Design review: a minibinder for a WG repeat-containing protein

The target is a WG repeat-containing protein from Eubacteriales, possibly a single domain of it.

Target sequence: MQNRIYYVYDADSNTLYETEGSSGPAESIPANLPIDKLLAVQKGTLVDETEDAGGLTWYPDEGTPYAIASRAGTLVTNFVYQAAAMSTDKLIAVQNGTGNWGYVNETGEEVIPCEYRPILHYGHTELSYPAPELFGFVVLQDESGQYLVKDVVGKTLIRAGQYEKLAPSLQQNCFWAQQSGMWGLLDLSAFL

The site combines strand residues, including K165, A167, P168, W176 and W183, with loops around Y122, F135 and L170. All structures and binding effects described here are computed, and none has been measured.

Starting binder: MKRLIVEANGYRVEIEVPDELYEALKKLDQEEAMRILDKYWPAFYLGDFDDEDLEEILEEIRR

Folding the sequences together gives this model.
């Protein structure tokens, strides 16, 4: 099991905290610390364990919906998302109550509505995730299983079903596209 | 299976690869490993990497 960094919101102090692991010591995010990506934020319980643990301990509420915080550390959505993942400095993937994924930007706008399936497996057959934004592009899979690409304002660049499958390349601005069982490389630099 | 960290254009992605592939990739310089890995990247990204892919990528590394 890996320790993760969690971001939690204490409504009484209107303050963001970070923790290592699903519960544990909590530290407030310093006011001037640069945040390099959008944050998924949960509510939880802040416990003063000064006598035992030497400080404040945060326990995220299980099943608590998420809100999104901007890189300035300010909440930009309500706590309405069932899950959030794959944050970058431009977008974060969010899951609505019906289980569909979309993407929220820095101002809290759902630029890609929650209508899409997860696409990433990372070699795990039982785990799937939405794709992160990469280079200003997002690979999506619609409800019928067709692949498409949108930009960070939600404009469609590759229509659903134009290719059998799509995946980002390790090369900047490039995508692998499958057609007739064969993979070819697409350069999307013209859309930037 | 071993965890391989792939860094591209400032992003860091973790994938799981068979031990044999991990060891073969570690023997290459980084640029060559990335070039070869990119050709098979869709399979890792989509979770479709199979034994035929493994055989092909290992043969390519041996060249």
């Amino acid at each position: 099991m890996q320790n993760r960094i969690y971001y939690v919101y204490d409504a009484d102090s209107n303050t963001l905290y970070e923790t290592e692991g699903s519960s544990g010591p909590a530290e407030s995010i310093p006011a001037n610390l640069p945040i390099d990506k959008l944050l998924a934020v949960q509510k939880g319980t802040l416990v003063d364990e000064t006598e035992d643990a030497g400080g404040l301990t945060w326990y995220p509420d299980e099943g608590t919906p998420y809100a999104i915080a901007s890189r300035a550390g300010t909440l930009v959505t309500n706590f309405v998302y069932q899950a959030a993942a794959m944050s970058t400095d431009k977008l974060i993937a969010v899951q609505n109550g019906t289980g569909n994924w979309g993407y929220v930007n820095e101002t809290g706008e759902e630029v890609i509505p929650c209508e899409y399936r997860p696409i990433l497996h990372y070699g795990h057959t039982e785990l799937s995730y939405p794709a992160p934004e990469l280079f200003g592009f997002v690979v999506l899979q619609d409800e019928s299983g067709q692949y498409l690409v949108k930009d960070v304002v939600g404009k469609t660049l590759i229509r659903a079903g134009q290719y059998e499958k799509l995946a980002p390349s390790l090369q900047q601005n490039c995508f692998w596209a499958q057609q007739s069982g064969m993979w070819g490389l697409l350069d999307l630099s013209a859309f930037l | 299976m071993k965890r391989l960290i792939v860094e591209a254009n400032g992003y860091r992605v973790e994938i799981e690869v068979p031990d044999e592939l991990y060891e073969a990739l570690k023997k290459l310089d980084q640029e060559e490993a990335m070039r070869i890995l990119d050709k098979y990247w869709p399979a890792f990204y989509l979770g479709d990497f199979d034994d035929e892919d493994l055989e092909e990528i290992l043969e390519e590394i041996r060249r």

The binder meets the site with its first two strands, its second helix and adjoining loops. Positions up to 63 below are the binder's, and all higher numbers are the target's.

The first variant combines N9G, P42H and G47E. In the starting design, loop residue N9 rests against F135 and Q172, helix residue P42 sits on A167, W176 and W183, and loop residue G47 grazes H121. Versus that design, the variant is predicted to bind far worse. It has no reliable placement on the target. Histidine may be too bulky and polar for proline's niche, but any of the mutations could be responsible.

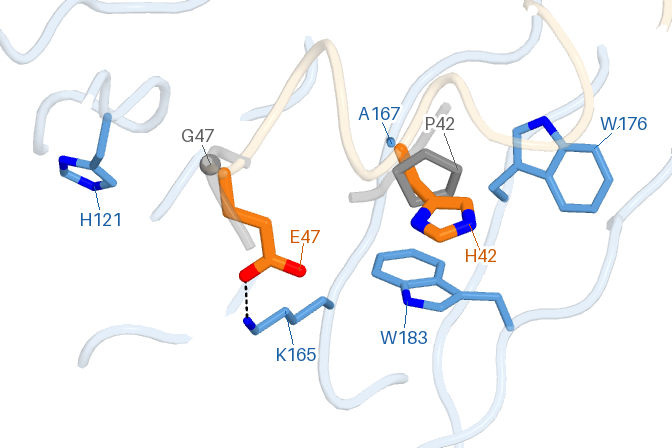
P42H and G47E near target H121, A167, W176 and W183, with old side chains in gray, new ones in orange and target residues in blue. The close-ups each come from a single predicted structure, whose polar contacts are dashed; only those that persist from model to model count as bonds in the text.

Next come R3A, V6A and Y45N. On the first strand, R3 has no lasting target contact and V6 touches L170, while Y45 on the helix covers A167 and P168. With these mutations, predicted binding comes out much weaker than for the starting design. No clear binding mode emerges, possibly because two nonpolar contacts shrink at once.

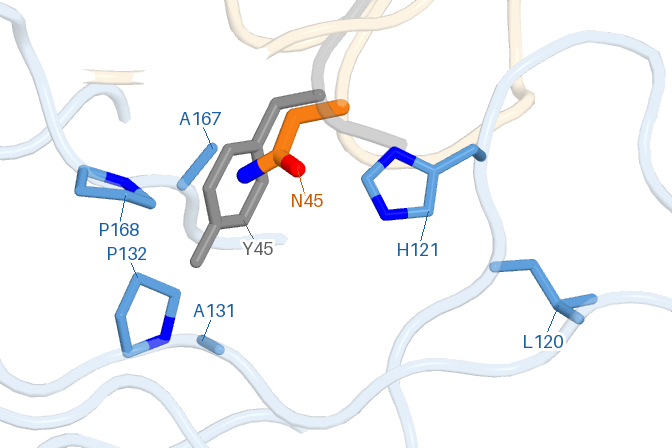
Y45N with target H121, A167 and P168.

Another variant carries R3K, P42L and L46A, changing the noncontacting R3, the proline on the target's tryptophans, and a helix leucine that lies against Y147, K165 and W183. If the binder is given these, it is expected to bind the target worse. L42 keeps both tryptophans but loses A167, and A46 only skims W183. Thinner coverage of this strand surface is a plausible cause.

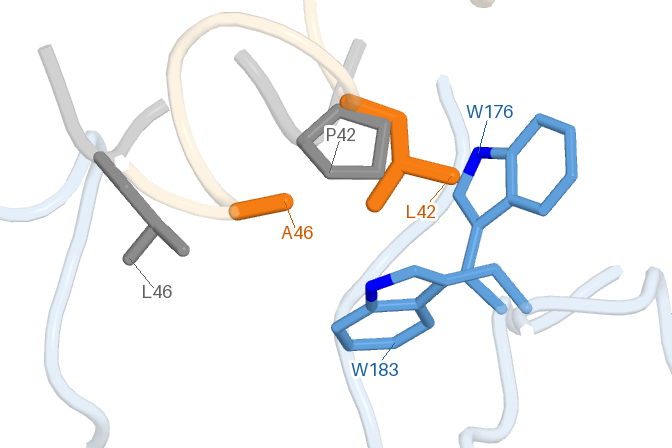
P42L and L46A beside target W176 and W183, with the old binder laid onto the new pose.

M34I alone replaces a helix methionine that just reaches L170. Should the binder carry it, its predicted affinity will hold about steady. I34 settles against L170 and Y45 picks up I119, but these contacts apparently add little. The starting design remains the best design so far.

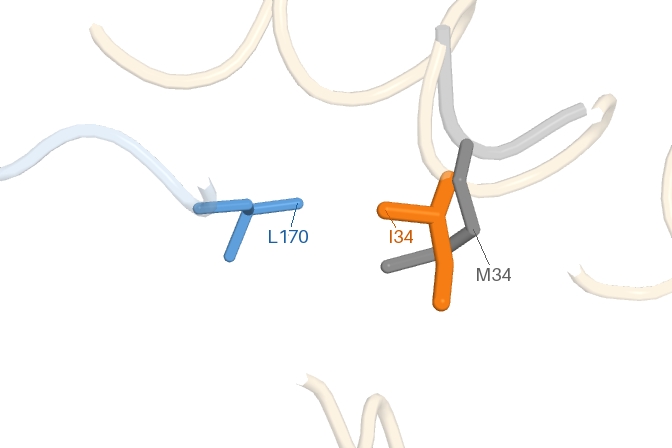
M34I beside target L170.

D38M, L46W and D48E are tried together. On the helix, D38 hydrogen-bonds to S169, Q171, W176 and the backbone of L170, and L46 covers Y147, K165 and W183. Loop residue D48 forms a salt bridge with K165. In this mutant, predicted binding is greatly diminished. The model finds no dependable pose. Methionine cannot reproduce aspartate's hydrogen bonds, and tryptophan may crowd position 46, though neither effect is isolated.

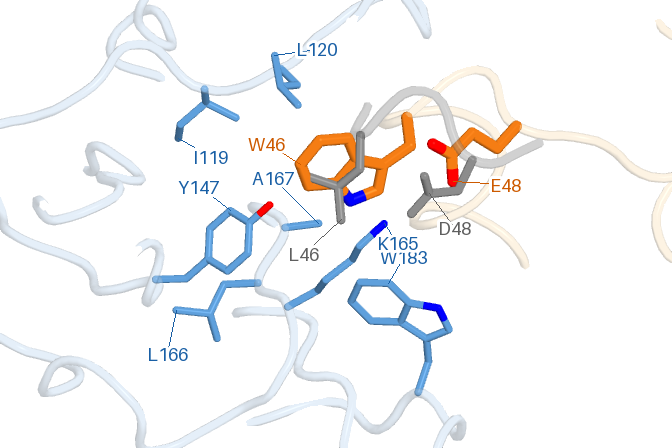
L46W and D48E near target Y147, K165 and W183.

Y11K, Y45N and L46Q change the second-strand tyrosine lying on L134 and F135, along with the helix pair that spans A167, P168 and W183. Versus the starting design, this variant is predicted to bind much worse. Its position on the target is uncertain, perhaps because three largely hydrophobic contacts become polar together.

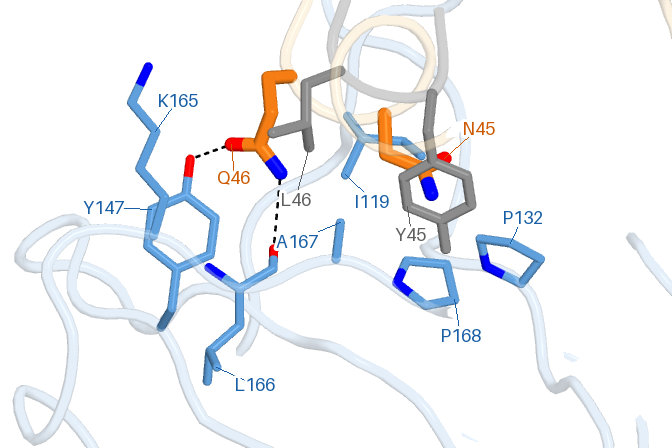
Y45N and L46Q near target Y147, K165, A167 and P168.

The following variant has N9Q, D38E and K39W. N9 contacts F135 and Q172, D38 holds the polar network around S169, and its helix neighbor K39 brushes W176. With these mutations, computed binding comes out stronger, and this becomes the best design so far. The longer Q9 adds hydrogen bonds to the backbone of L170 and Q171, W39 lies against W176, and Y11 gains a bond to the backbone of G136. E38 keeps the side-chain network, but the bond from its own backbone to W176 is lost. The added contacts probably outweigh the losses.

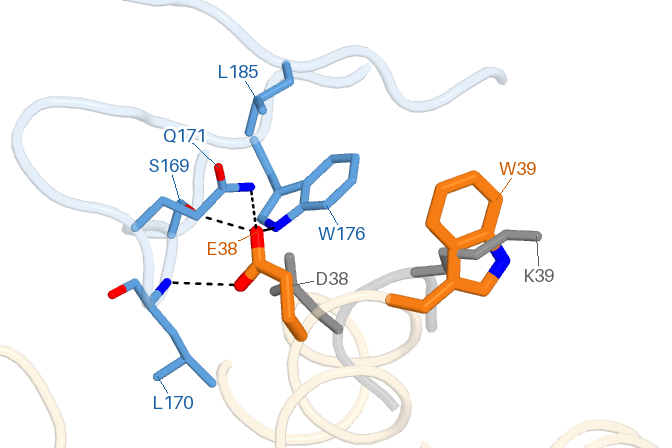
D38E and K39W with target S169, L170, Q171 and W176.

On that new background, Y11R replaces a ring that touches E133, L134 and F135 and hydrogen-bonds to E133 and the backbone of G136. If the binder is given Y11R, it is predicted to bind worse. Arginine keeps F135 and forms a salt bridge with D89, but it gives up the other contacts and approaches the positively charged K90. The salt bridge seems a poor trade for tyrosine's ring and hydroxyl.

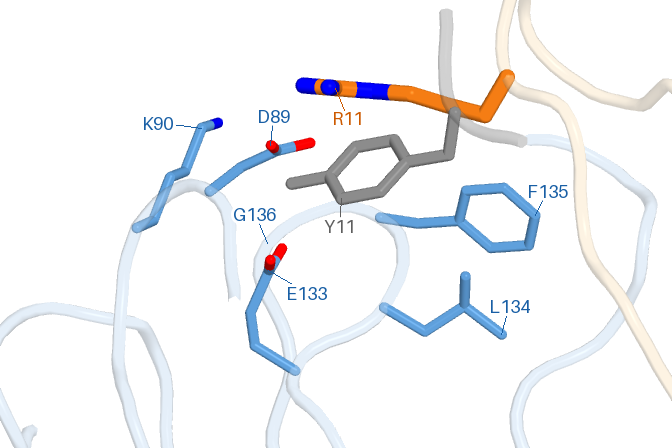
Y11R with target D89, K90, E133, L134, F135 and G136.

V13L, M34F and E38Q enlarge two residues that lightly touch L134 and L170, respectively, and neutralize the acid bonded to S169, Q171 and W176. Should the binder carry them, its affinity is expected to fall steeply. No trustworthy pose results. An amide may accept those hydrogen bonds less well than a carboxylate, although crowding from the larger residues is also possible.

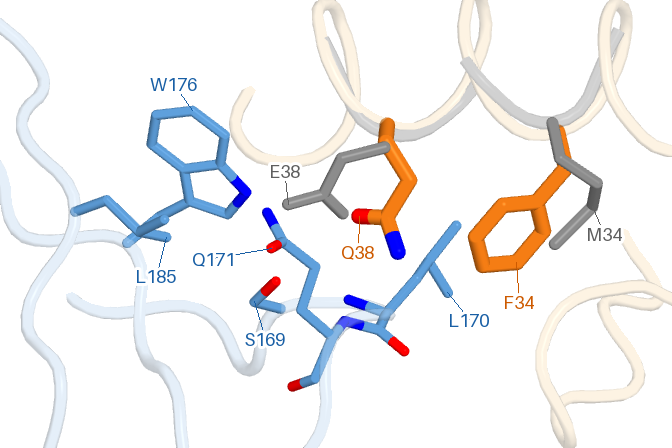
M34F and E38Q near target S169, L170, Q171 and W176, with the variant laid onto the earlier design's pose.

E38D shortens that same acid, returning it to the starting residue while Q9 and W39 stay. In this mutant, predicted binding is enhanced, making it the best design so far. D38 keeps all of glutamate's partners and regains the bond from its backbone to W176, so the shorter side chain probably seats the helix better. This suggests that the earlier gain came from N9Q, K39W or both, despite D38E.

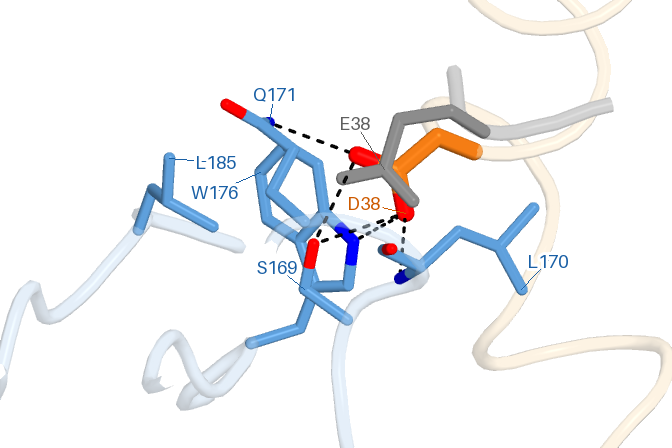
E38D with target S169, L170, Q171 and W176.

M34I, W41H and D48E are then added. M34 grazes L170, helix residue W41 touches L170 and hydrogen-bonds to the backbone of P168, and D48 pairs with K165. Versus the best design so far, this variant is predicted to bind better, and all three mutations are carried forward. H41 retains tryptophan's contacts, fits against Y122 and P168, and adds a hydrogen bond to Y122. I34 meets L170, E48 keeps the salt bridge, and I15 and L37 gain contact with Y122 and L170, respectively. Histidine is an appealing explanation, since M34I was neutral on the starting design, but its share is not isolated.

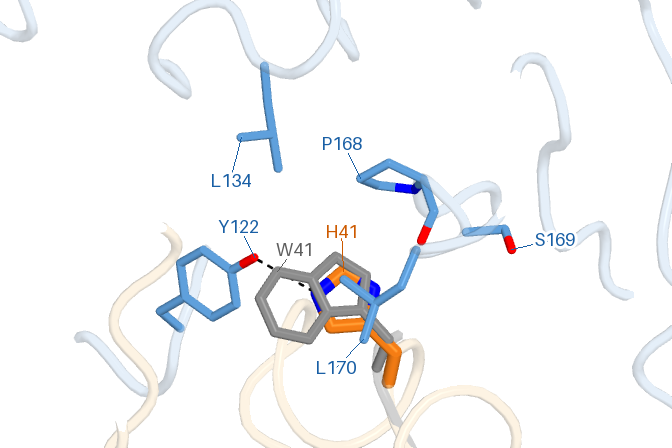
W41H with target Y122, P168 and L170.

A8G, L37V and F44L each trim a side chain. A8 on the first strand touches F135 and L170, while on the helix L37 touches L170 and F44 skims Y122 and G123. With these mutations, predicted binding comes out far weaker than for the best design so far. G8 loses steady contact, V37 hardly reaches L170, and L44 remains peripheral. Q9 also loses F135 and its bonds to the backbone of L170 and Q171, suggesting that the nonpolar fit around L170 supports the neighboring polar contacts.

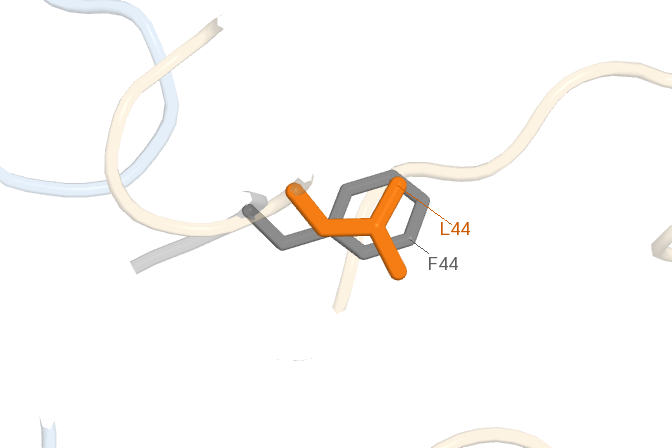
F44L, with no target residue close enough to be drawn.

H41I alone replaces the ring that hydrogen-bonds to Y122 and the backbone of P168. If the binder is given H41I, it is expected to bind the target far worse. Isoleucine touches L170 and W176 but makes neither bond. A8 also loses L170, and Q9 loses its bonds to L170 and Q171. Histidine and tryptophan both offer a flat ring with an NH donor, which this position appears to favor over a purely hydrophobic chain.

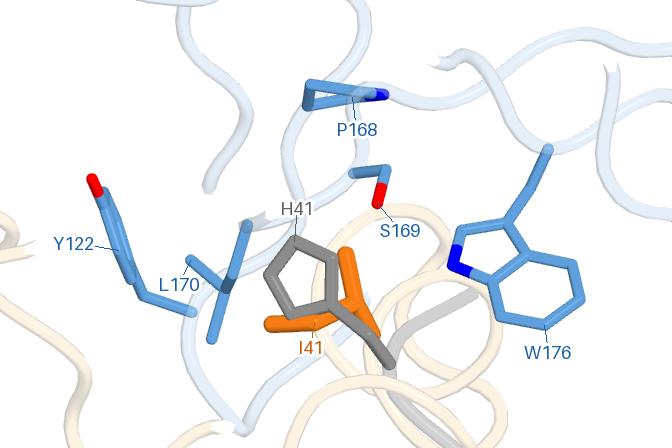
H41I with target Y122, P168, L170 and W176.

I15V, W39R and E48D alter the second strand's contact with Y122, the ring on W176 and the acid paired with K165. Should the binder carry them, its predicted affinity will drop sharply. V15 no longer holds Y122, R39 only brushes W176, and Q9 and Y11 each lose a hydrogen bond. D48 keeps the salt bridge, as it did in earlier designs, so the lost nonpolar contacts are the likelier cause.

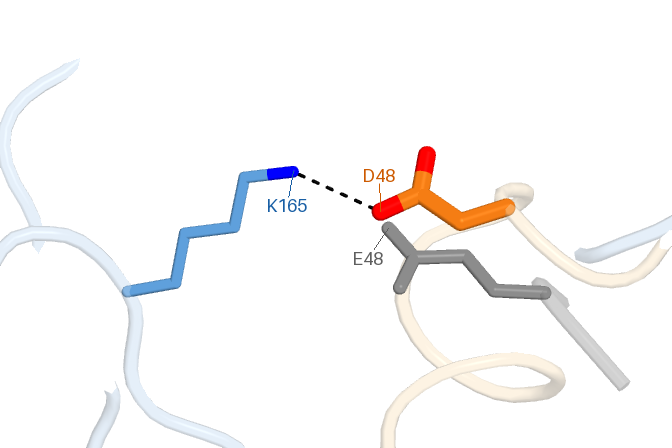
E48D beside target K165.

Y45S changes a tyrosine that now touches H121, Y122, V139, A167 and P168 and shares a backbone hydrogen bond with Y122. In this mutant, predicted binding is severely diminished. No convincing pose remains. Serine could in principle keep the backbone bond, so the ring filling this hollow is probably what matters, consistent with both variants containing Y45N.

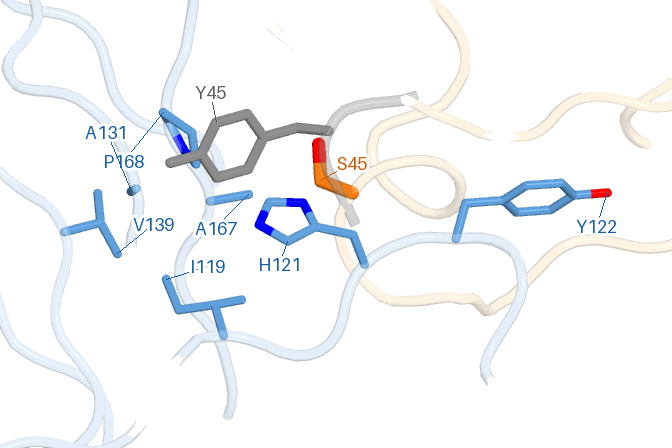
Y45S with target H121, Y122, V139, A167 and P168.

The best design overall carries N9Q, M34I, K39W, W41H and D48E, with D38 restored. It is predicted to bind far better than the starting design, and its interface is modelled with confidence.

Final binder: MKRLIVEAQGYRVEIEVPDELYEALKKLDQEEAIRILDWYHPAFYLGEFDDEDLEEILEEIRR

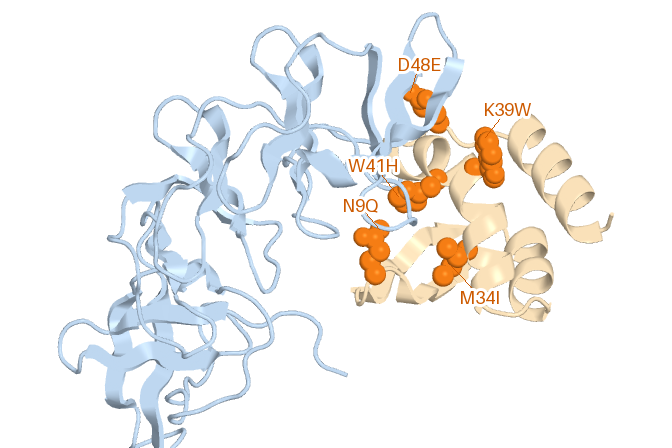
The final complex, with the target in pale blue, the binder in pale orange and side chains that differ from the start as orange spheres.

The predictions favor a binder that surrounds the target's L170 with nonpolar side chains and hydrogen-bonds to the adjacent loop. Single mutations give the firmest guidance: aspartate over glutamate at 38 for the S169, Q171 and W176 network, a hydrogen-bonding ring such as histidine at 41, tyrosine at 45 over A167 and P168, and tyrosine at 11 along E133 to G136.

Combined mutations give softer support for glutamine at 9, tryptophan at 39 against W176, proline at 42 and leucine at 46 by W183, and keeping A8, I15 and L37. Position 34 accepts methionine or isoleucine, and either acid at 48 reaches K165. The predictions argue against shrinking the nonpolar contacts, removing the acid at 38, placing a positive charge at 11 near K90, or giving up the rings at 41 and 45.